Engineer: How does a small protein grip a site that combines an exposed strand edge, a polar loop and scattered charges? The target is molybdopterin adenylyltransferase from the Terrabacteria group, possibly just one domain of it.

Target sequence: MIKIAVVTISDSASRGQRESTSDKVIAEMVKNIGSVESQIIIPDELDTIVECLQKLADENFMDIILTTGGTGLSPRDVTPEATYKVIDREIIGIPEKMRIETSKYSPNAILSRAVAGTRKDTLIINLPGSPKAVKECLGTILPVLVHTVDVIKGRVVRCGG

Starting minibinder: MVKIKLAFDPKKKRYVPINVRDKDGNPKTFFLRKFEEKDQEELEEIAENLVKRGYTIEGVELE

Co-folded model of the target and the binder:
Amino acid sequence: MIKIAVVTISDSASRGQRESTSDKVIAEMVKNIGSVESQIIIPDELDTIVECLQKLADENFMDIILTTGGTGLSPRDVTPEATYKVIDREIIGIPEKMRIETSKYSPNAILSRAVAGTRKDTLIINLPGSPKAVKECLGTILPVLVHTVDVIKGRVVRCGG
Amino acid sequence: MVKIKLAFDPKKKRYVPINVRDKDGNPKTFFLRKFEEKDQEELEEIAENLVKRGYTIEGVELE
Repeated sequence: MIKIAVVTISDSASRGQRESTSDKVIAEMVKNIGSVESQIIIPDELDTIVECLQKLADENFMDIILTTGGTGLSPRDVTPEATYKVIDREIIGIPEKMRIETSKYSPNAILSRAVAGTRKDTLIINLPGSPKAVKECLGTILPVLVHTVDVIKGRVVRCGG
Repeated sequence: MVKIKLAFDPKKKRYVPINVRDKDGNPKTFFLRKFEEKDQEELEEIAENLVKRGYTIEGVELE
């Protein structure tokens, strides 16, 4: 069973000042792929994001960590920087595909600074903050998530493509 | 009325994370940030906001 964590990164949601719905969208979309073991809401603080991702990967042994929020150009948007500090290898194609496909719906998609990569056996993917953008981005990559985890764990000797 | 109680850990000198359930019963965790005793008013405000939005706080009472 693939273990999935969903991490919401939002100052206002972490203070209870705003309801978070993007995490519900993510959980529903991945329910047939794996078990959502953890749903966490944290502020846009670099060290907090790094510690959260490290714990989920290193101590809780998550197979997939999906973050939502903090990938734009605001001064408070630091999710990509936190993710770079955590991953061993970057997977450039995942955020590229998400930007290409979602640019069909919004010209602002190219402003996303989302990152994807691996930390040991854990796949980490940044998703945008809004529920609509999450549905568009995650829907684009959803078909390959299981195969990606299998490749990371060394269960597949050939990678497609 | 549900009262939210924040547990202070004297060894770590911080409050522990608050575990909640949303209206649909899904578990969520808040407060991964280390909070010190001086932050108690901020934590109480956050916990009260969560209750107002319909979260159920598990195993913690605010007094």

Analyst: All structures and binding effects here are computed, and none is measured in a laboratory. The binder's second strand pairs with the target's strand, Thr29 making backbone hydrogen bonds to target Gln39 and Ile41. The binder's helix lies along target Arg15 to Arg18.

Engineer: In that helix, Leu50 grazes target Gly16. What about Leu50 to Tyr?

Analyst: It comes out behind the starting design in the prediction, with no reliable pose. A large ring may not fit against this stretch of target backbone.

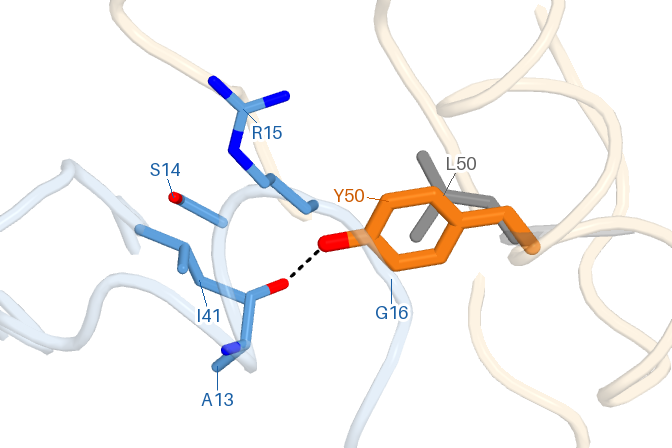
Leu50 to Tyr near target Arg15 and Gly16, with the old side chain gray, the new one orange and target residues blue. The close-ups each come from a single predicted structure, whose polar contacts are dashed; some don't hold up in repeat predictions, and the text doesn't count them.

Engineer: And Tyr55 to Ile, at a loop position with no steady target contact?

Analyst: The predicted effect is negative, and the binding pose becomes uncertain. The contacts don't explain why.

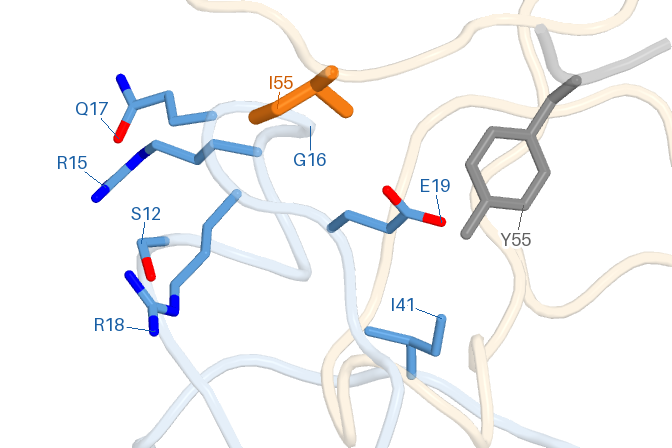
Tyr55 to Ile, laid onto the earlier pose near target Gln17, Arg18 and Glu19.

Engineer: Phe31, on the pairing strand, only brushes target Ile41. How does Phe31 to Ile fare?

Analyst: It comes out ahead in the prediction and becomes the best design so far. Ile31 packs against target Ile40 and Ile42 and forms a backbone hydrogen bond with Ile41, which binder Lys28 now also rests against. Beta-branched residues favor strands, so isoleucine probably improves the pairing while matching its hydrophobic neighbors.

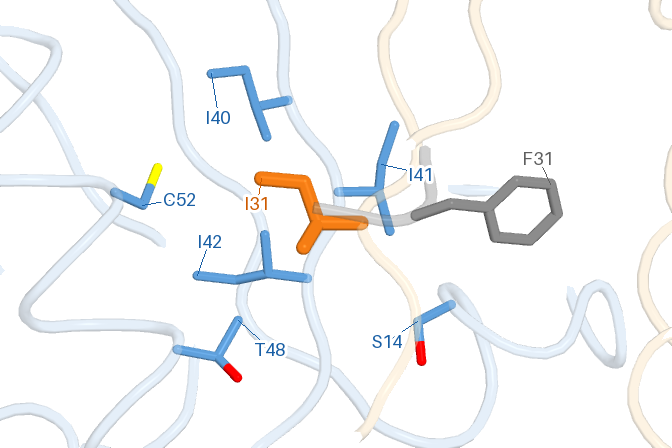
Phe31 to Ile beside target Ile40, Ile41 and Ile42.

Engineer: Next door, Phe30 lies against target Ser14 and Ile41. What about Phe30 to Ile?

Analyst: This variant falls behind in the prediction. Ile30 keeps those partners, but binder Lys28 leaves target Ile41. New polar contacts, including salt bridges from binder Asp22 and Lys23 to target Lys24 and Glu19, don't compensate. The broad ring may fill this space better.

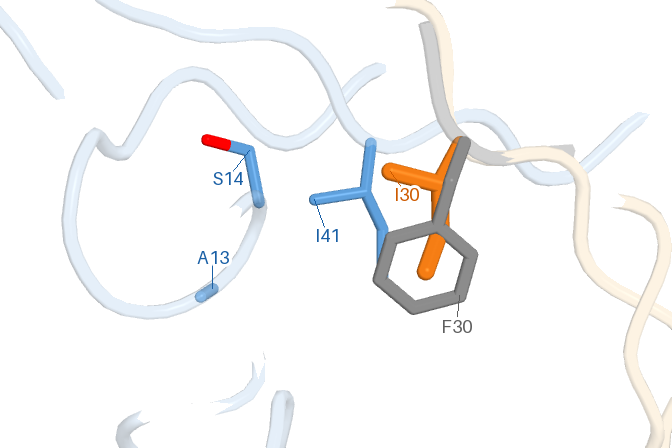
Phe30 to Ile near target Ser14 and Ile41.

Engineer: Consider Phe30 to Leu, Arg33 to Lys and Tyr55 to His together. Phe30 has that same packing, Arg33 sits near the like-charged target Arg15, and Tyr55 now grazes target Glu19.

Analyst: The predicted effect is negative. Leu30 keeps its partners, Lys33 brushes target Pro43 and Thr48, and His55 still grazes Glu19. Binder Lys28 again leaves target Ile41, while salt bridges appear elsewhere. Losing the ring at position 30 could matter, but no mutation is isolated here.

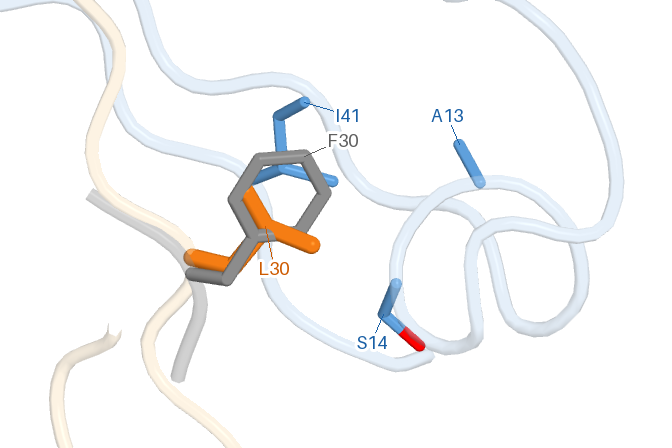
Phe30 to Leu near target Ser14 and Ile41.

Engineer: Back at the light contact with target Gly16, what does Leu50 to Phe do?

Analyst: It comes out far behind in the prediction, without a dependable pose. Since both aromatic replacements lose the pose, ring bulk is a likelier cause than tyrosine's hydroxyl.

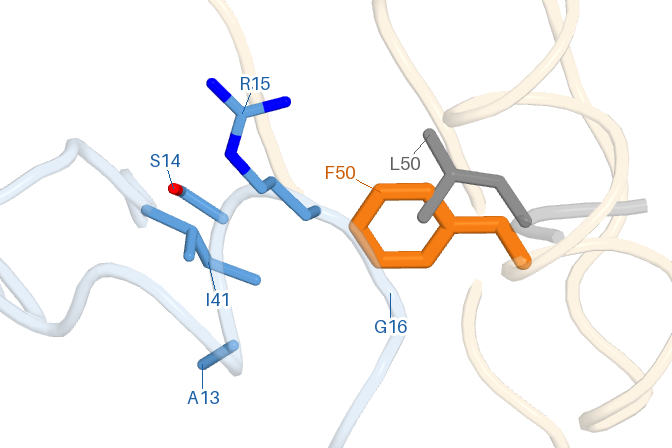
Leu50 to Phe near target Arg15 and Gly16.

Engineer: How about Lys12 to Met, Glu42 to Gly and Arg53 to Tyr? Lys12 has no steady contact, and Glu42 forms a salt bridge with target Arg15. Arg53 hydrogen-bonds to the backbone of target Gly16 and Gln17 and packs against Gly16 and Arg18.

Analyst: The prediction puts this variant behind. Tyr53 lies along target Gln17 to Glu19, bonding to the backbone of Gln17 and Arg18, while Met12 and Gly42 hold no steady contact. Glycine removes the salt bridge and tends to weaken helices, which may outweigh anything tyrosine adds.

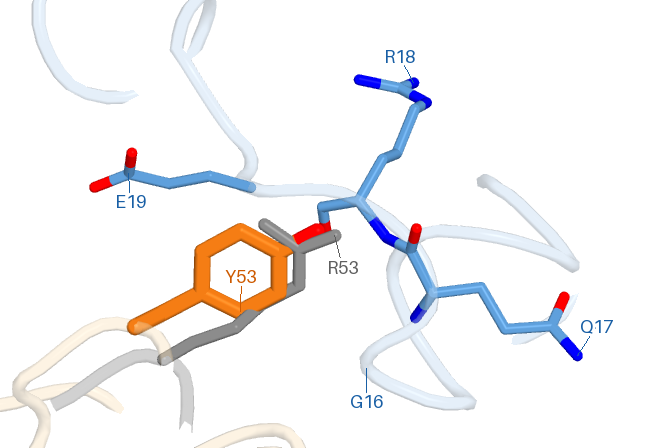
Arg53 to Tyr beside target Gly16 to Glu19.

Engineer: Take Lys28 to Tyr, Glu42 to Lys and Ile46 to Leu. Lys28 pairs with target Asp23 and packs against Gln39 and Ile41, while Glu42 and Ile46 both engage target Arg15.

Analyst: The predicted effect is strongly negative, and no reliable pose remains. Both charge pairs are removed, and Lys42 would put a positive charge beside target Arg15. That is a plausible cause, though the mutations' shares can't be separated.

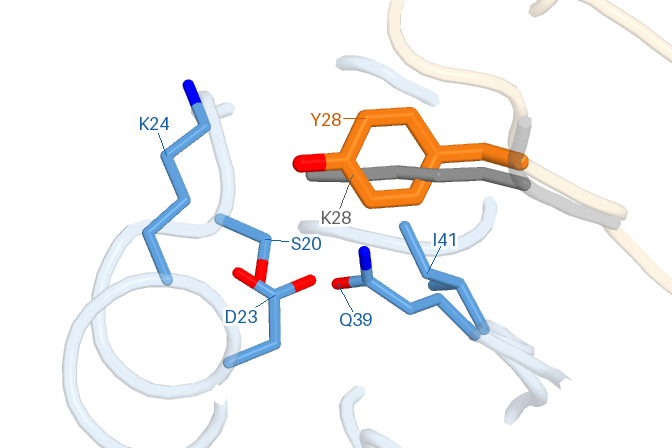
Lys28 to Tyr near target Asp23, Gln39 and Ile41.

Engineer: What of Phe35 to Asn, in a loop with no steady target contact?

Analyst: It comes out behind in the prediction. Asn35 makes no steady contact either, so the interface offers no explanation. The ring may support the binder's own fold.

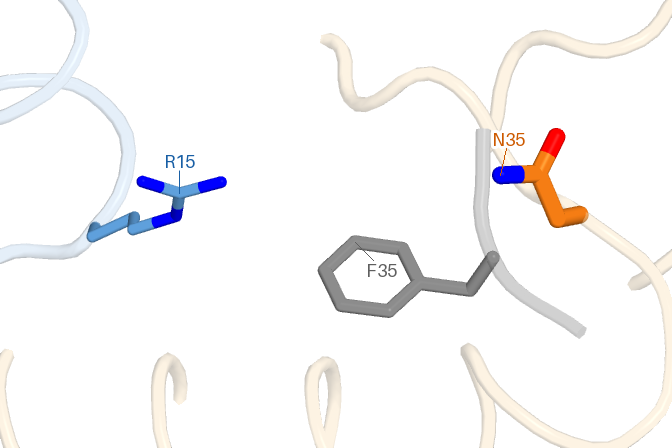
Phe35 to Asn, with target Arg15.

Engineer: Binder Arg14 forms a salt bridge with target Glu51. What happens with Arg14 to Val?

Analyst: The predicted effect is negative. Val14 has no steady target contact, so it may give up the charge pair for nothing in return, or simply suit this loop poorly.

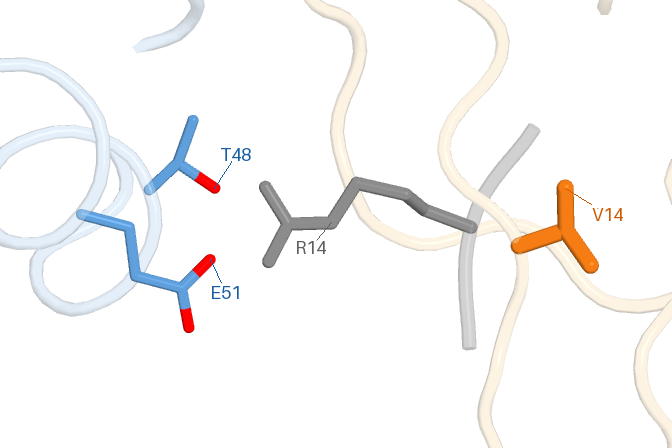
Arg14 to Val near target Thr48 and Glu51.

Engineer: And Arg14 to Ala with Asn26 to Val and Arg53 to Leu? Arg14 has that salt bridge, Asn26 brushes target Gln39, and Arg53 both bonds to and packs against the target's loop.

Analyst: This variant comes out far ahead in the prediction, and all three mutations carry into the best design so far. Ala14 loses the bridge, and Val26 still just brushes Gln39. Leu53 gives up the hydrogen bonds but keeps the packing on target Gly16 and Arg18, and binder Leu32 now meets target Ser14. Leucine may offer that packing with less flexibility, and valine may steady the strand, but neither can be credited alone.

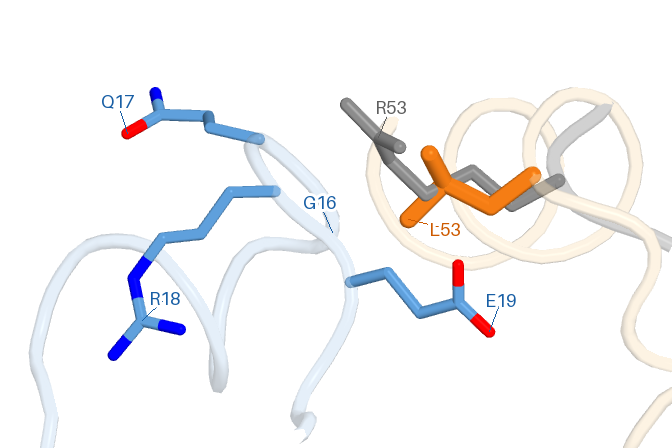
Arg53 to Leu beside target Gly16 to Glu19.

Engineer: Tyr15 packs against target Glu51 and hydrogen-bonds to it. What does Tyr15 to Lys do?

Analyst: The prediction is about level, so the best design so far stays. Lys15 finds no steady contact despite its complementary charge. The pose also differs, so this says little about tyrosine's worth in the earlier arrangement.

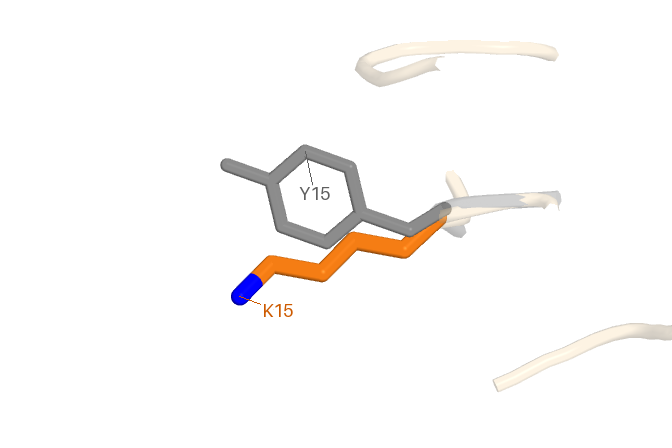
Tyr15 to Lys, with the old binder laid onto the new pose and no target residue close enough to draw.

Engineer: What about Lys28 to Arg? The lysine pairs with target Asp23, rests on Gln39 and Ile41, and sits near the like-charged Lys24.

Analyst: It lands behind in the prediction. Arg28 keeps Asp23 and Ile41 and bonds to the backbone of target Ser20, but trades packing on Gln39 for Lys24. Binder Asp22 and Asp24 also gain salt bridges to that lysine. The bulkier charged group may fit less comfortably beside another positive charge.

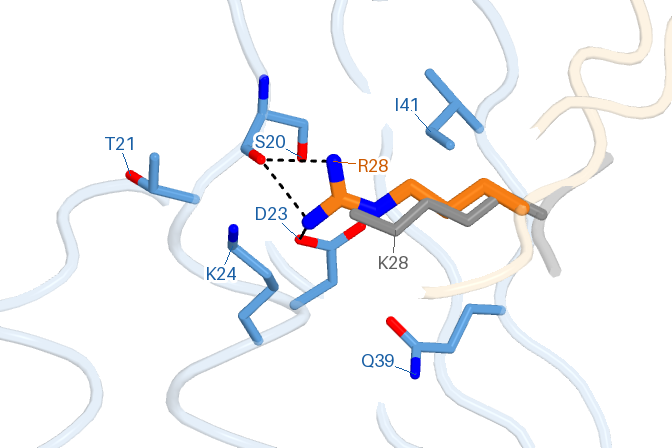
Lys28 to Arg among target Ser20, Asp23, Lys24, Gln39 and Ile41.

Engineer: Lys34 only skims target Glu51. How does Lys34 to Gln do?

Analyst: The predicted effect is negative. Gln34 has no steady contact, binder Leu32 leaves target Ser14, and binder Glu63 loses its salt bridge with target Lys55. Even a loose attraction to Glu51 may help position the binder.

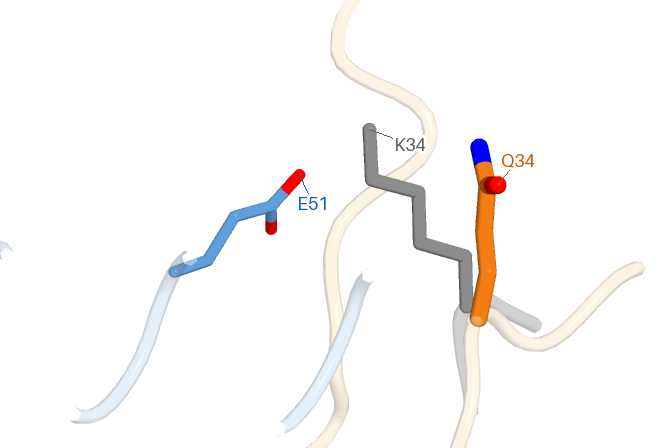
Lys34 to Gln near target Glu51.

Engineer: Consider Lys23 to Ile, Pro27 to Gln and Leu32 to Ile. Lys23 grazes target Glu19, Pro27 grazes target Gln39, and Leu32 packs against target Ser14.

Analyst: Together they come out far behind in the prediction. Ile23 has no steady contact, Gln27 still grazes Gln39, and Ile32 only brushes Ser14. These modest changes hardly explain so large a drop, though losing proline might loosen the pairing strand.

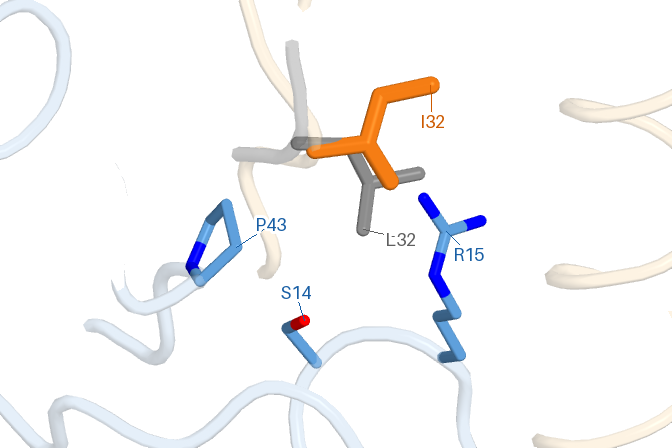
Leu32 to Ile near target Ser14, Arg15 and Pro43.

Engineer: What about Pro17 to Phe, on the binder's first strand, with no steady target contact?

Analyst: The predicted effect is positive, making this the best design so far. Phe17 has no steady contact either, but binder Tyr55 gains a hydrogen bond to the backbone of target Ser20, while binder Leu32 loses its packing on Ser14. The benefit is probably indirect, perhaps because replacing proline restores a backbone NH and regularizes the strand.

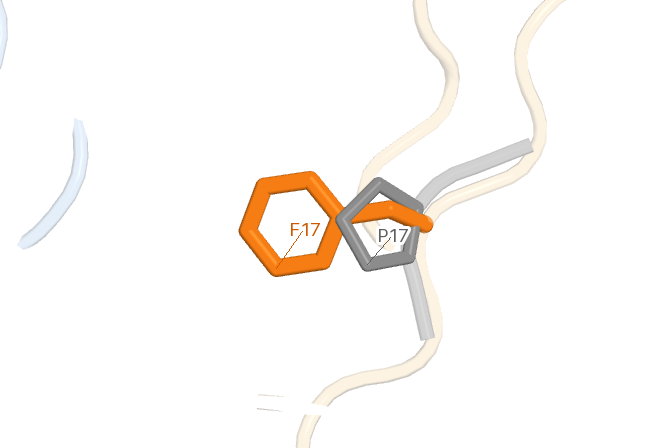
Pro17 to Phe, with no target residue close enough to draw.

Engineer: And Lys28 to Arg with Phe30 to Leu and Ile46 to Leu? Lys28 engages target Ser20, Asp23, Gln39 and Ile41, Phe30 rests on Ser14 and Ile41, and Ile46 on Arg15.

Analyst: The prediction puts it far behind. All three keep their partners, but Arg28 also presses against the like-charged target Lys24. Binder Asp22 pairs with that lysine yet approaches the like-charged target Glu19. The result fits the earlier losses at positions 28 and 30, suggesting that shape matters even when partners are retained. Leu46's share is unknown.

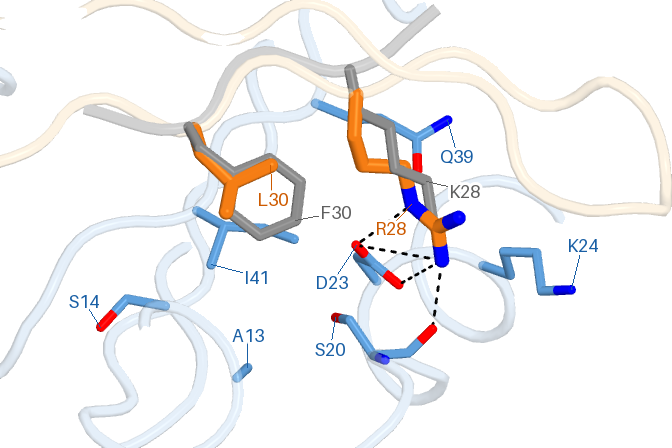
Lys28 to Arg and Phe30 to Leu near target Ser14, Asp23, Lys24 and Ile41.

Engineer: Which design is best overall?

Analyst: The one combining Arg14 to Ala, Pro17 to Phe, Asn26 to Val, Phe31 to Ile and Arg53 to Leu. It comes out far ahead of the start in the prediction, with a confidently modelled interface.

Final sequence: MVKIKLAFDPKKKAYVFINVRDKDGVPKTFILRKFEEKDQEELEEIAENLVKLGYTIEGVELE

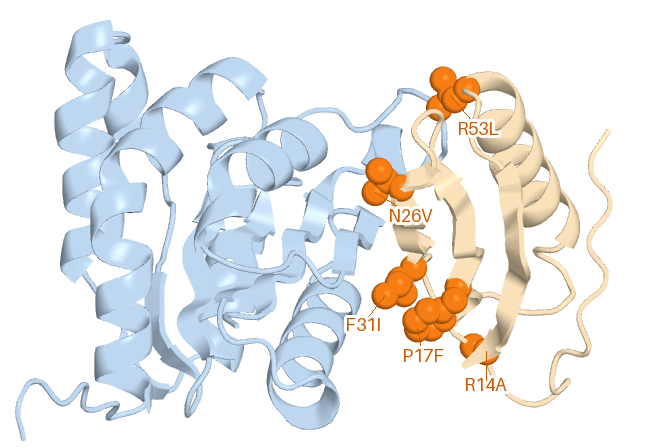
The final complex, with the target pale blue, the binder pale orange and side chains that differ from the start as orange spheres.

Engineer: So what does this target want from a binder?

Analyst: The predictions favor a strand paired with target Gln39 to Ile41 through binder Thr29 and Ile31. Along it, they favor lysine at 28 for target Asp23, an aromatic ring at 30 against Ser14 and Ile41, and a beta-branched hydrophobe at 31 against Ile40 and Ile42.

On the helix, the favored design has acidic Glu42 and aliphatic Ile46 at target Arg15, Asn49 bonding to that residue's backbone, and Leu50 and Leu53 covering Gly16. At the edges, binder Tyr55 bonds to target Ser20, Tyr15 meets Glu51, and Glu63 pairs with Lys55.

The predictions disfavor aromatic rings at 50, arginine at 28, smaller aliphatic residues at 30 and, less certainly, losing the acid at 42. They also favor keeping Lys34 and Phe35 despite little or no target contact, and extra salt bridges alone don't ensure better predicted binding.